An aspartate, flanked by a leucine and a valine, put a negative charge in the middle of a greasy stretch of loop. That was the landmark of the site on our target, a JAB domain-containing protein, and the binder facing it was a nanobody.

Here is the target: MWKQEAEKHFQGCKPAEGCGLLAEKDGKEFFWPCKNLASHLDVEITFAIDPLDYAACEDSGAEVLAVIHSHVEGGAEPSEADKKNCRIFMLDWYIYSIQDDNWHYMETELC

And here is the starting nanobody: QVQLQESGGGLVQAGGSLRLSCAASGNISNIVYMGWYRQAPGKERELVASITSSGKTEYADSVKGRFTISRDNAKNTVYLQMNSLKPEDTAVYYCAADLFFLDDDGRPAVANGAYWGQGTQVTVSS

The predicted pose of the binder on its target:
């Protein structure tokens, strides 16, 4: 259910990577779409979640469970940057490959 | 283990000035995107001004010409100079950052927008 909403968002973000959060409120999980600020930054990165979207998710009373982003080209395997972010933020990580139409999941404890 | 500390808020008369500071400390090793946001009672947070490590700035239309963002990269501190303050500038002002860490290959690994300060109140009386 949340994966279908995430895929729709990611398709609309092309050619850029899409990003968002997996959130939970009242025992229900849902996708929280986020704006990707990467094009506005001075460094070469593929995504950066807009602080306003992250704050809005928490301000709605939801708990953030995971970070979610897409790879437009290539598979769903995490980059070294993805693995490092998983370790640093101690959040689970989901990656969707638009090219391969599949998902990769990482638990924060295994990163 | 990253901390953002705002300072410089307070009560000021319309037409007055304030200067806000936000210092980032803790386990930070890289260039940051930093910005000032505000939230007035009953409203959503909004971007006020942002600055990148190279000095590229953005401003909300409502503050252009009156507010100036700057940063000291050596201190990981950003400043917001607020001039010609109006009652509608009354809000809690927050500092936020996207922090970058280097991976083992020396490339940026972007932190998301989870790093926020606790906010500082700015009140502009008429």
């Amino acid at each position: 259910m949340w994966k279908q909403e995430a895929e729709k968002h990611f398709q609309g973000c092309k050619p850029a990577e899409g990003c968002g959060l997996l959130a939970e409120k009242d025992g229900k999980e849902f996708f929280w779409p986020c704006k990707n600020l990467a094009s506005h930054l001075d460094v070469e990165i593929t995504f950066a979640i807009d602080p306003l979207d992250y704050a809005a998710c928490e301000d709605s009373g939801a708990e953030v469970l995971a970070v979610i982003h897409s790879h437009v080209e290539g598979g769903a395997e995490p980059s070294e940057a993805d693995k490092k972010n998983c370790r640093i933020f101690m959040l689970d990580w989901y990656i969707y490959s638009i090219q391969d139409d599949n998902w990769h999941y990482m638990e924060t404890e295994l990163c | 283990q990253v901390q953002l500390q705002e300072s410089g808020g307070g009560l000021v008369q319309a037409g007055g000035s304030l200067r806000l500071s936000c210092a980032a400390s803790g386990n930070i090793s890289n260039i940051v995107y930093m910005g000032w946001y505000r939230q007035a009672p009953g409203k959503e947070r909004e971007l006020v001004a942002s600055i990148t490590s190279s000095g590229k700035t953005e401003y909300a239309d409502s503050v252009k010409g009156r507010f100036t963002i700057s940063r000291d990269n050596a201190k990981n501190t950003v400043y917001l100079q607020m001039n010609s303050l109006k009652p509608e500038d009354t809000a809690v002002y927050y500092c936020a950052a996207d922090l970058f860490f280097l991976d083992d290959d020396g490339r940026p690994a972007v932190a998301n927008g989870a790093y926020w300060g606790q906010g500082t109140q700015v009140t502009v009386s008429s």

Every structure and binding outcome here came from computation, and none was measured. Numbering runs sequentially along each chain, with no antibody scheme.

At the start, the binder's CDR2 hydrogen-bonded to that aspartate, D42, its framework covered the target's P51, L52 and A55, and its CDR3 reached from the target's I45 to F89. Each variant was built on the best design so far, which I'll call the reference.

The first variant was Y33L+A96F. Y33, in CDR1, had rested against target L37 and L41, and A96, in CDR3, against target P51. Computed binding went down sharply, and no reliable complex emerged. Leucine may have covered the loop poorly, or phenylalanine may have crowded the proline.

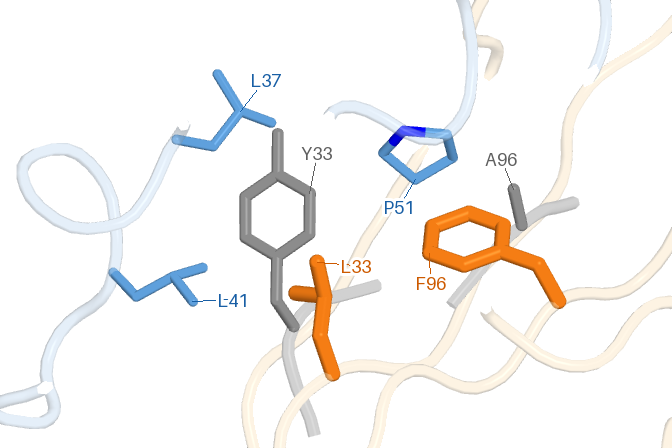
Y33L+A96F is shown near target L37, L41 and P51, with old side chains gray, new ones orange and target residues blue. In every panel, a dashed line is a polar contact in that particular model; some don't hold up in repeat predictions, and the text doesn't count them.

D103K+A109T changed two CDR3 residues that grazed a target helix, D103 at A81 and K84, and A109 at A81 and N85. Computed binding went down, leaving the binder's placement uncertain. Repulsion between the new lysine and target K84 was one plausible cause.

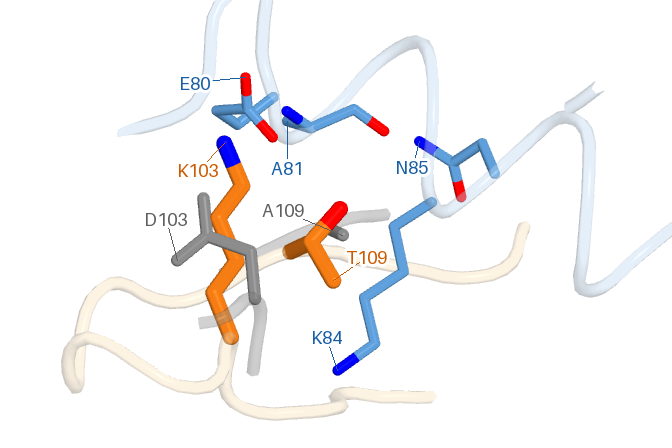
D103K+A109T is overlaid on the reference pose near target A81, K84 and N85.

In E58K+F100Y, the binder's E58 had only brushed target H40, while its F100 lay against target I45. This time computed binding went far down. Without a trustworthy structure, the contacts offered no explanation.

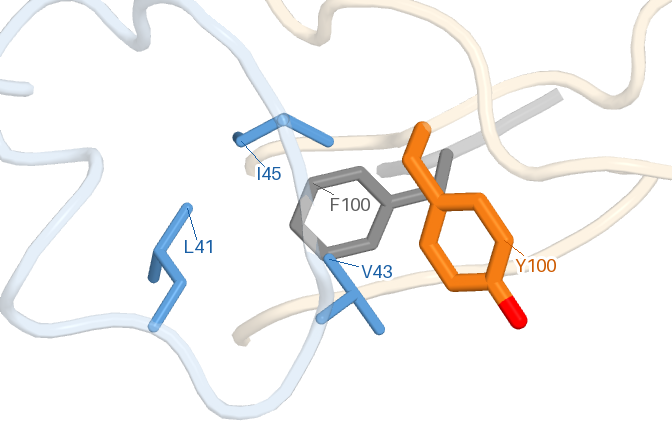
F100Y is shown beside target L41, V43 and I45.

F100Y+A109Y repeated the tyrosine by target I45 and enlarged the alanine near target A81 and N85. Computed binding held about level, and the reference stayed. Y100 met target V43, Y109 spread over target A81, K84, N85 and I88, and binder D104 gained a salt bridge to K84, all for no clear benefit. The comparison cast suspicion on E58K in the previous variant, although Y109 could have masked a cost of Y100.

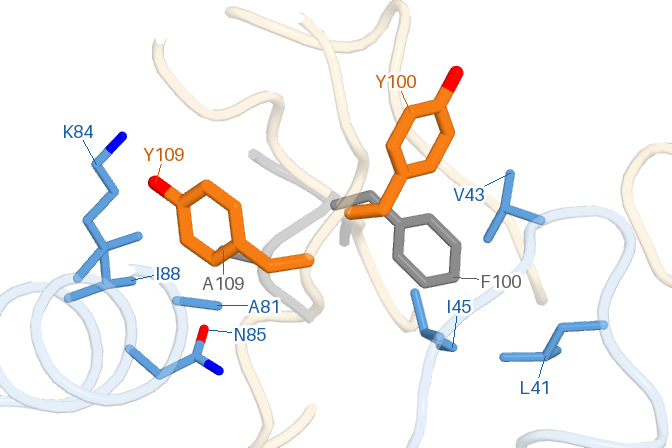
F100Y+A109Y is shown with target V43, I45, A81, K84, N85 and I88.

Next came Y33N+L102F, replacing the tyrosine against target L37 and L41 and a CDR3 leucine whose backbone hydrogen-bonded to target K84. Computed binding dropped steeply, with no dependable pose. A small, polar asparagine would probably be a poor partner for those target leucines.

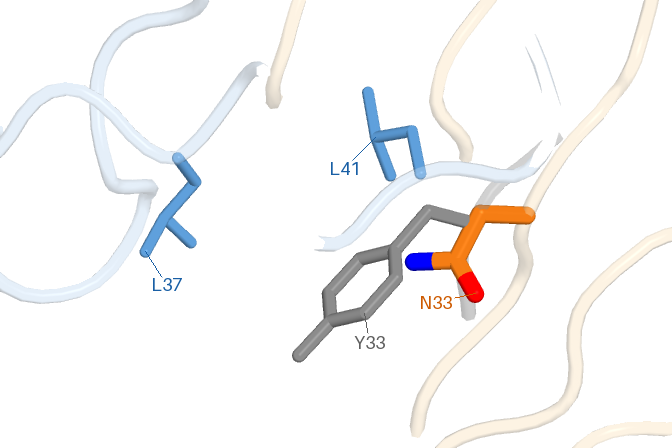
Y33N is shown beside target L37 and L41.

Y33I+E58G put a branched hydrocarbon by the same leucines and removed the CDR2 side chain that skimmed target H40. The result was a large fall in computed binding and an unresolved complex. Perhaps greasiness alone could not replace the ring, or perhaps glycine loosened CDR2.

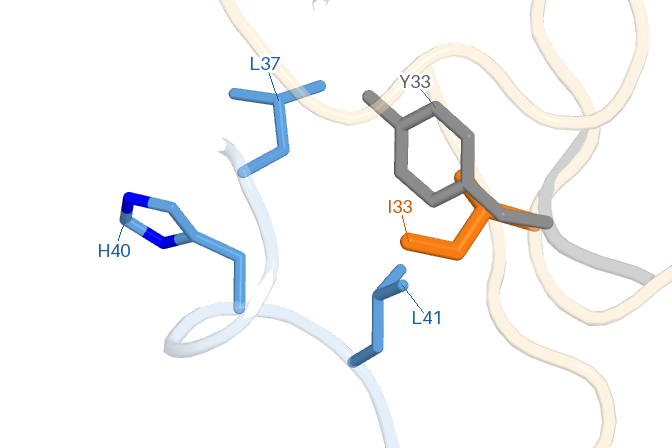
Y33I is overlaid on the reference pose near target L37, H40 and L41.

A111S+G113A slightly enlarged two CDR3 residues. A111 had made glancing contact with target N85 and F89, and G113 with target I49, P51 and Y54. Computed binding went down. The pose was too uncertain to show which substitution was responsible.

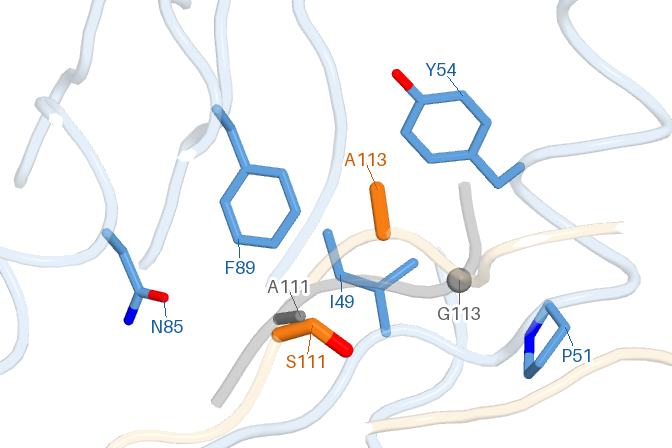
A111S+G113A is overlaid on the reference pose among target I49, P51, Y54, N85 and F89.

Y33F+G113Y took the hydroxyl off the ring beside target L37 and L41, and put a ring on the glycine near target I49, P51 and Y54. Computed binding went down a long way, and the binder found no convincing position. The hydroxyl may have mattered, or the new tyrosine may have been too bulky.

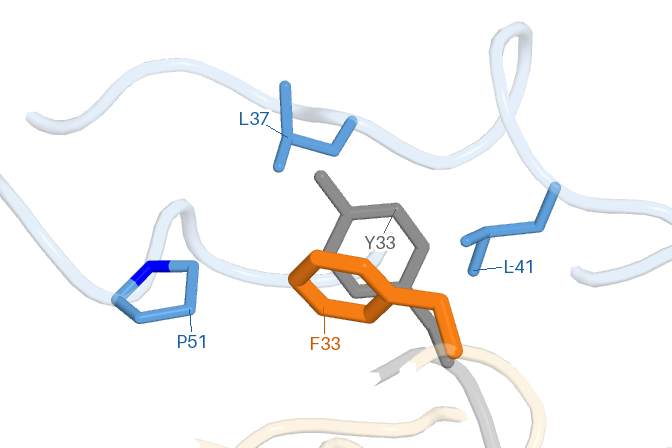
Y33F is shown with target L37, L41 and P51.

F101V+G113L shrank the CDR3 residue against target I88 and made that same lightly engaged glycine a leucine. Computed binding went up sharply, and this variant became the reference. The pose shifted, with L113 nestled among target I49, Y54, V67 and F89, and V101 still reaching I88. Binder D103 gained a salt bridge to target K84, while binder A114 left target Y54. Filling a hydrophobic pocket with leucine was the likeliest explanation, though the smaller V101 may have helped the binder settle.

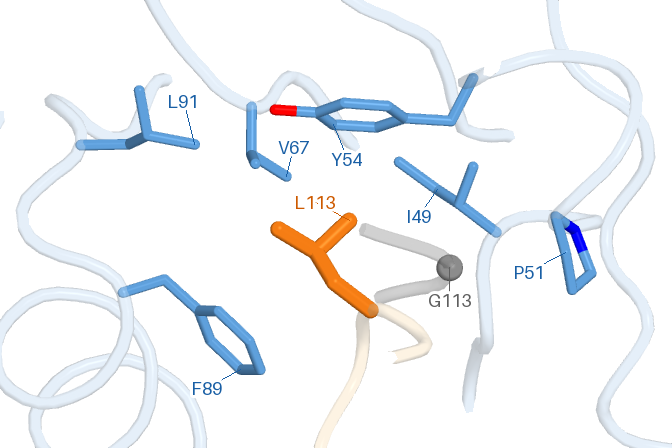
G113L is shown among target I49, P51, Y54, V67, F89 and L91.

On that background came S54T+Y115L. Binder S54 had hydrogen-bonded to target D42 through both backbone and side chain, and binder Y115 had leaned on target F89. Computed binding fell. T54 kept a hydrogen bond to D42 but lost the backbone one, and L115 still met F89. The cost may have come from that lost bond or from giving up an aromatic pairing.

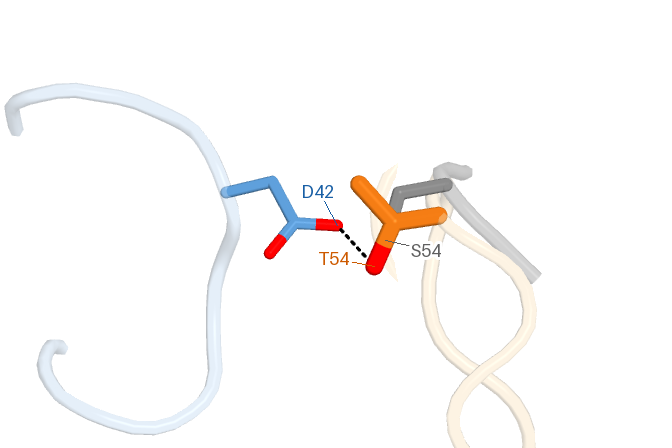
S54T is shown beside target D42.

V110A+Y115F altered the tyrosine on target F89 and trimmed a valine that covered target V43 and I45, with its backbone bonded to target N85. Computed binding went down heavily. A110 only skimmed the surface and lost the backbone bond, binder D103 lost its salt bridge, and F115 lay against target I88 and F89. I read this as the valine helping to seat CDR3, though it was not changed alone.

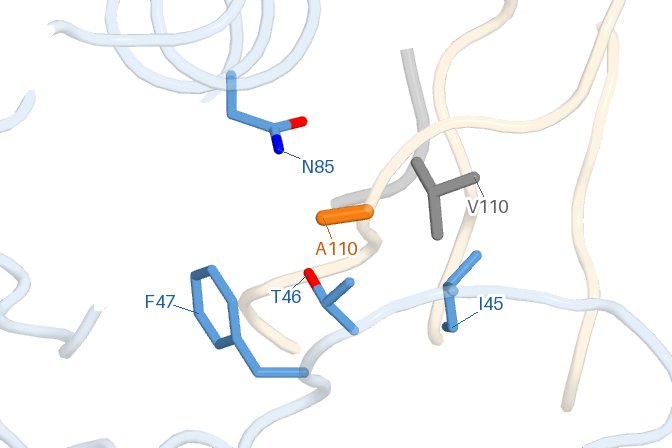
V110A is shown near target I45, T46, F47 and N85, with the old binder overlaid on the new pose.

F100N+A111G replaced a ring that now sat against target V43 and an alanine that sat against target F89. Up went computed binding, and both substitutions joined the reference. Yet N100 had no lasting target contact, G111 only grazed target I45, N85 and F89, and binder D104 lost a salt bridge to target R87. The contacts did not explain the gain; glycine may have eased the loop's backbone.

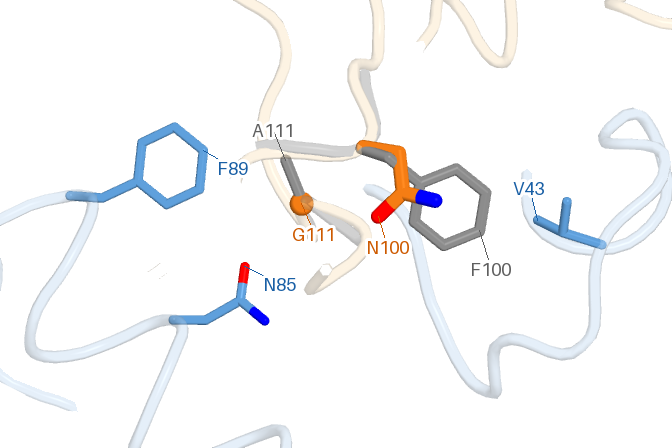
F100N+A111G is shown with target V43, N85 and F89.

V110G+N112G removed the valine over target V43 and I45, along with an asparagine that lay against target F47, N85 and W93. That asparagine had also hydrogen-bonded to N85 and to the backbone at F47 and I49. The loss in computed binding was large. Both glycines made backbone hydrogen bonds, G110 to target N85 and G112 to target F47 and I49, so backbone pairing apparently could not replace the side chains' grip.

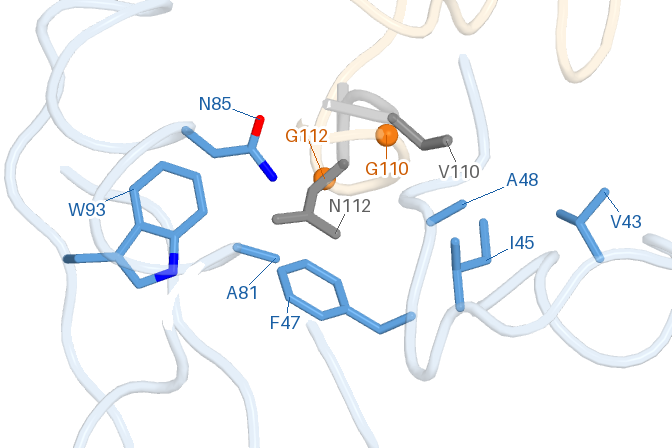
V110G+N112G is shown among target V43, I45, F47, N85 and W93.

D103T+L113I changed the aspartate bridging to target K84 and the leucine among target I49, Y54, V67 and F89. Computed binding plunged, and no credible pose remained. Threonine lacked the charge, and isoleucine, branching nearer the backbone, may have fitted the pocket badly. Either could have been responsible.

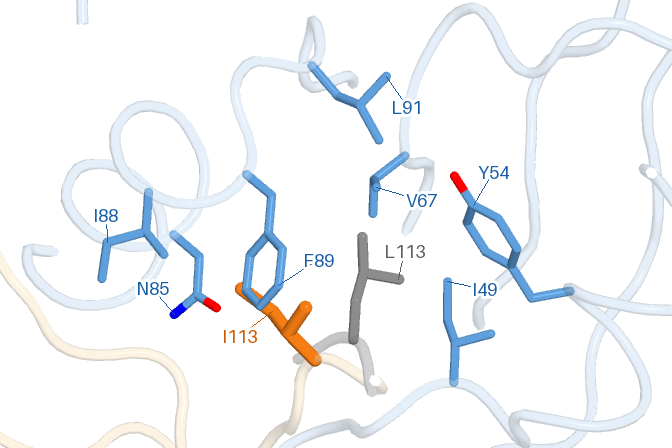
L113I is overlaid on the reference pose among target I49, Y54, V67 and F89.

S54G+N100V replaced the serine bonded to target D42 and an asparagine with no regular target partner. Computed binding hardly moved, so the reference was kept. G54 preserved the backbone bond, and binder S53 picked up hydrogen bonds to D42, probably compensating for the missing hydroxyl.

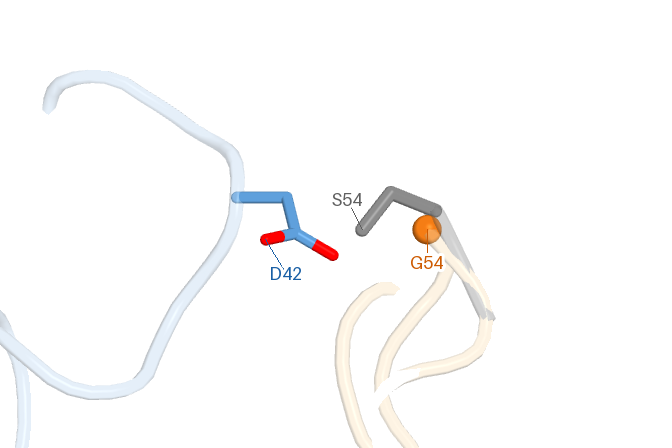
S54G is shown beside target D42.

Y33E+G111I exchanged the tyrosine on target L41 for an acid and added bulk to the glycine near target I45, N85 and F89. Computed binding went down steeply, with no well-defined complex. A charge beside leucine could have done that, as could crowding in CDR3.

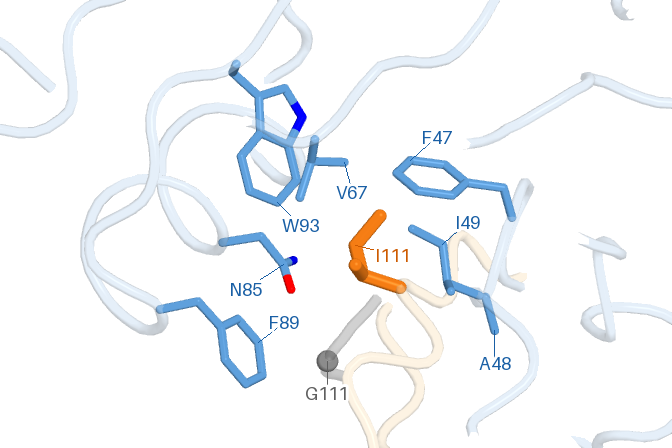
G111I is overlaid on the reference pose near target F47, I49, N85, F89 and W93.

The best design overall carried F100N+F101V+A111G+G113L, with computed binding far above the start and a confidently predicted interface.

Here is its sequence: QVQLQESGGGLVQAGGSLRLSCAASGNISNIVYMGWYRQAPGKERELVASITSSGKTEYADSVKGRFTISRDNAKNTVYLQMNSLKPEDTAVYYCAADLNVLDDDGRPAVGNLAYWGQGTQVTVSS

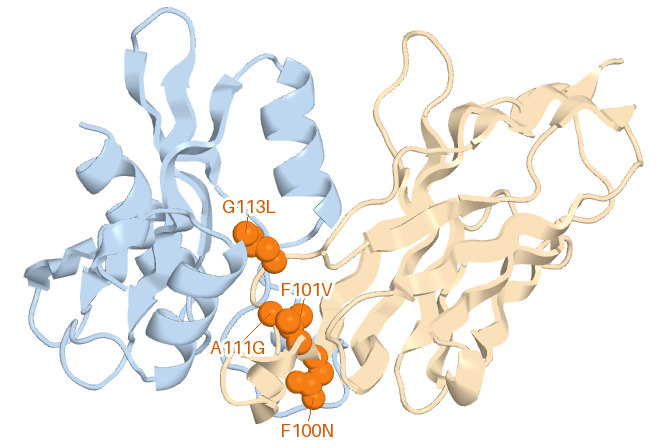
The whole final complex is shown with the target pale blue, the binder pale orange and the side chains of F100N+F101V+A111G+G113L as orange spheres.

So what did this target want? Substitutions always came in pairs, so any lesson about one position is an inference. The predictions favored leucine at binder position 113, in the pocket of target I49, Y54, V67 and F89. They also favored valine at 110 over target V43 and I45, asparagine at 112 bonding to target F47 and N85, and glycine between them. Around that core, the best design had a modest hydrophobe at 101 for target I88, an acid at 103 for target K84, and tyrosines at 33 and 115 for target L41 and F89. Its CDR2 donated hydrogen bonds to target D42, its framework Y37 and W116 covered target P51, and its R45 paired with target D59.

Binder position 100 looked forgiving. The predictions went against variants that replaced the binder's Y33, E58 or Y115, shrank 110 or 112, enlarged 111, removed the acid at 103, or put alanine, tyrosine or isoleucine at 113. They favored side chains whose shape matched the site, and extra contacts alone were not enough to raise computed binding.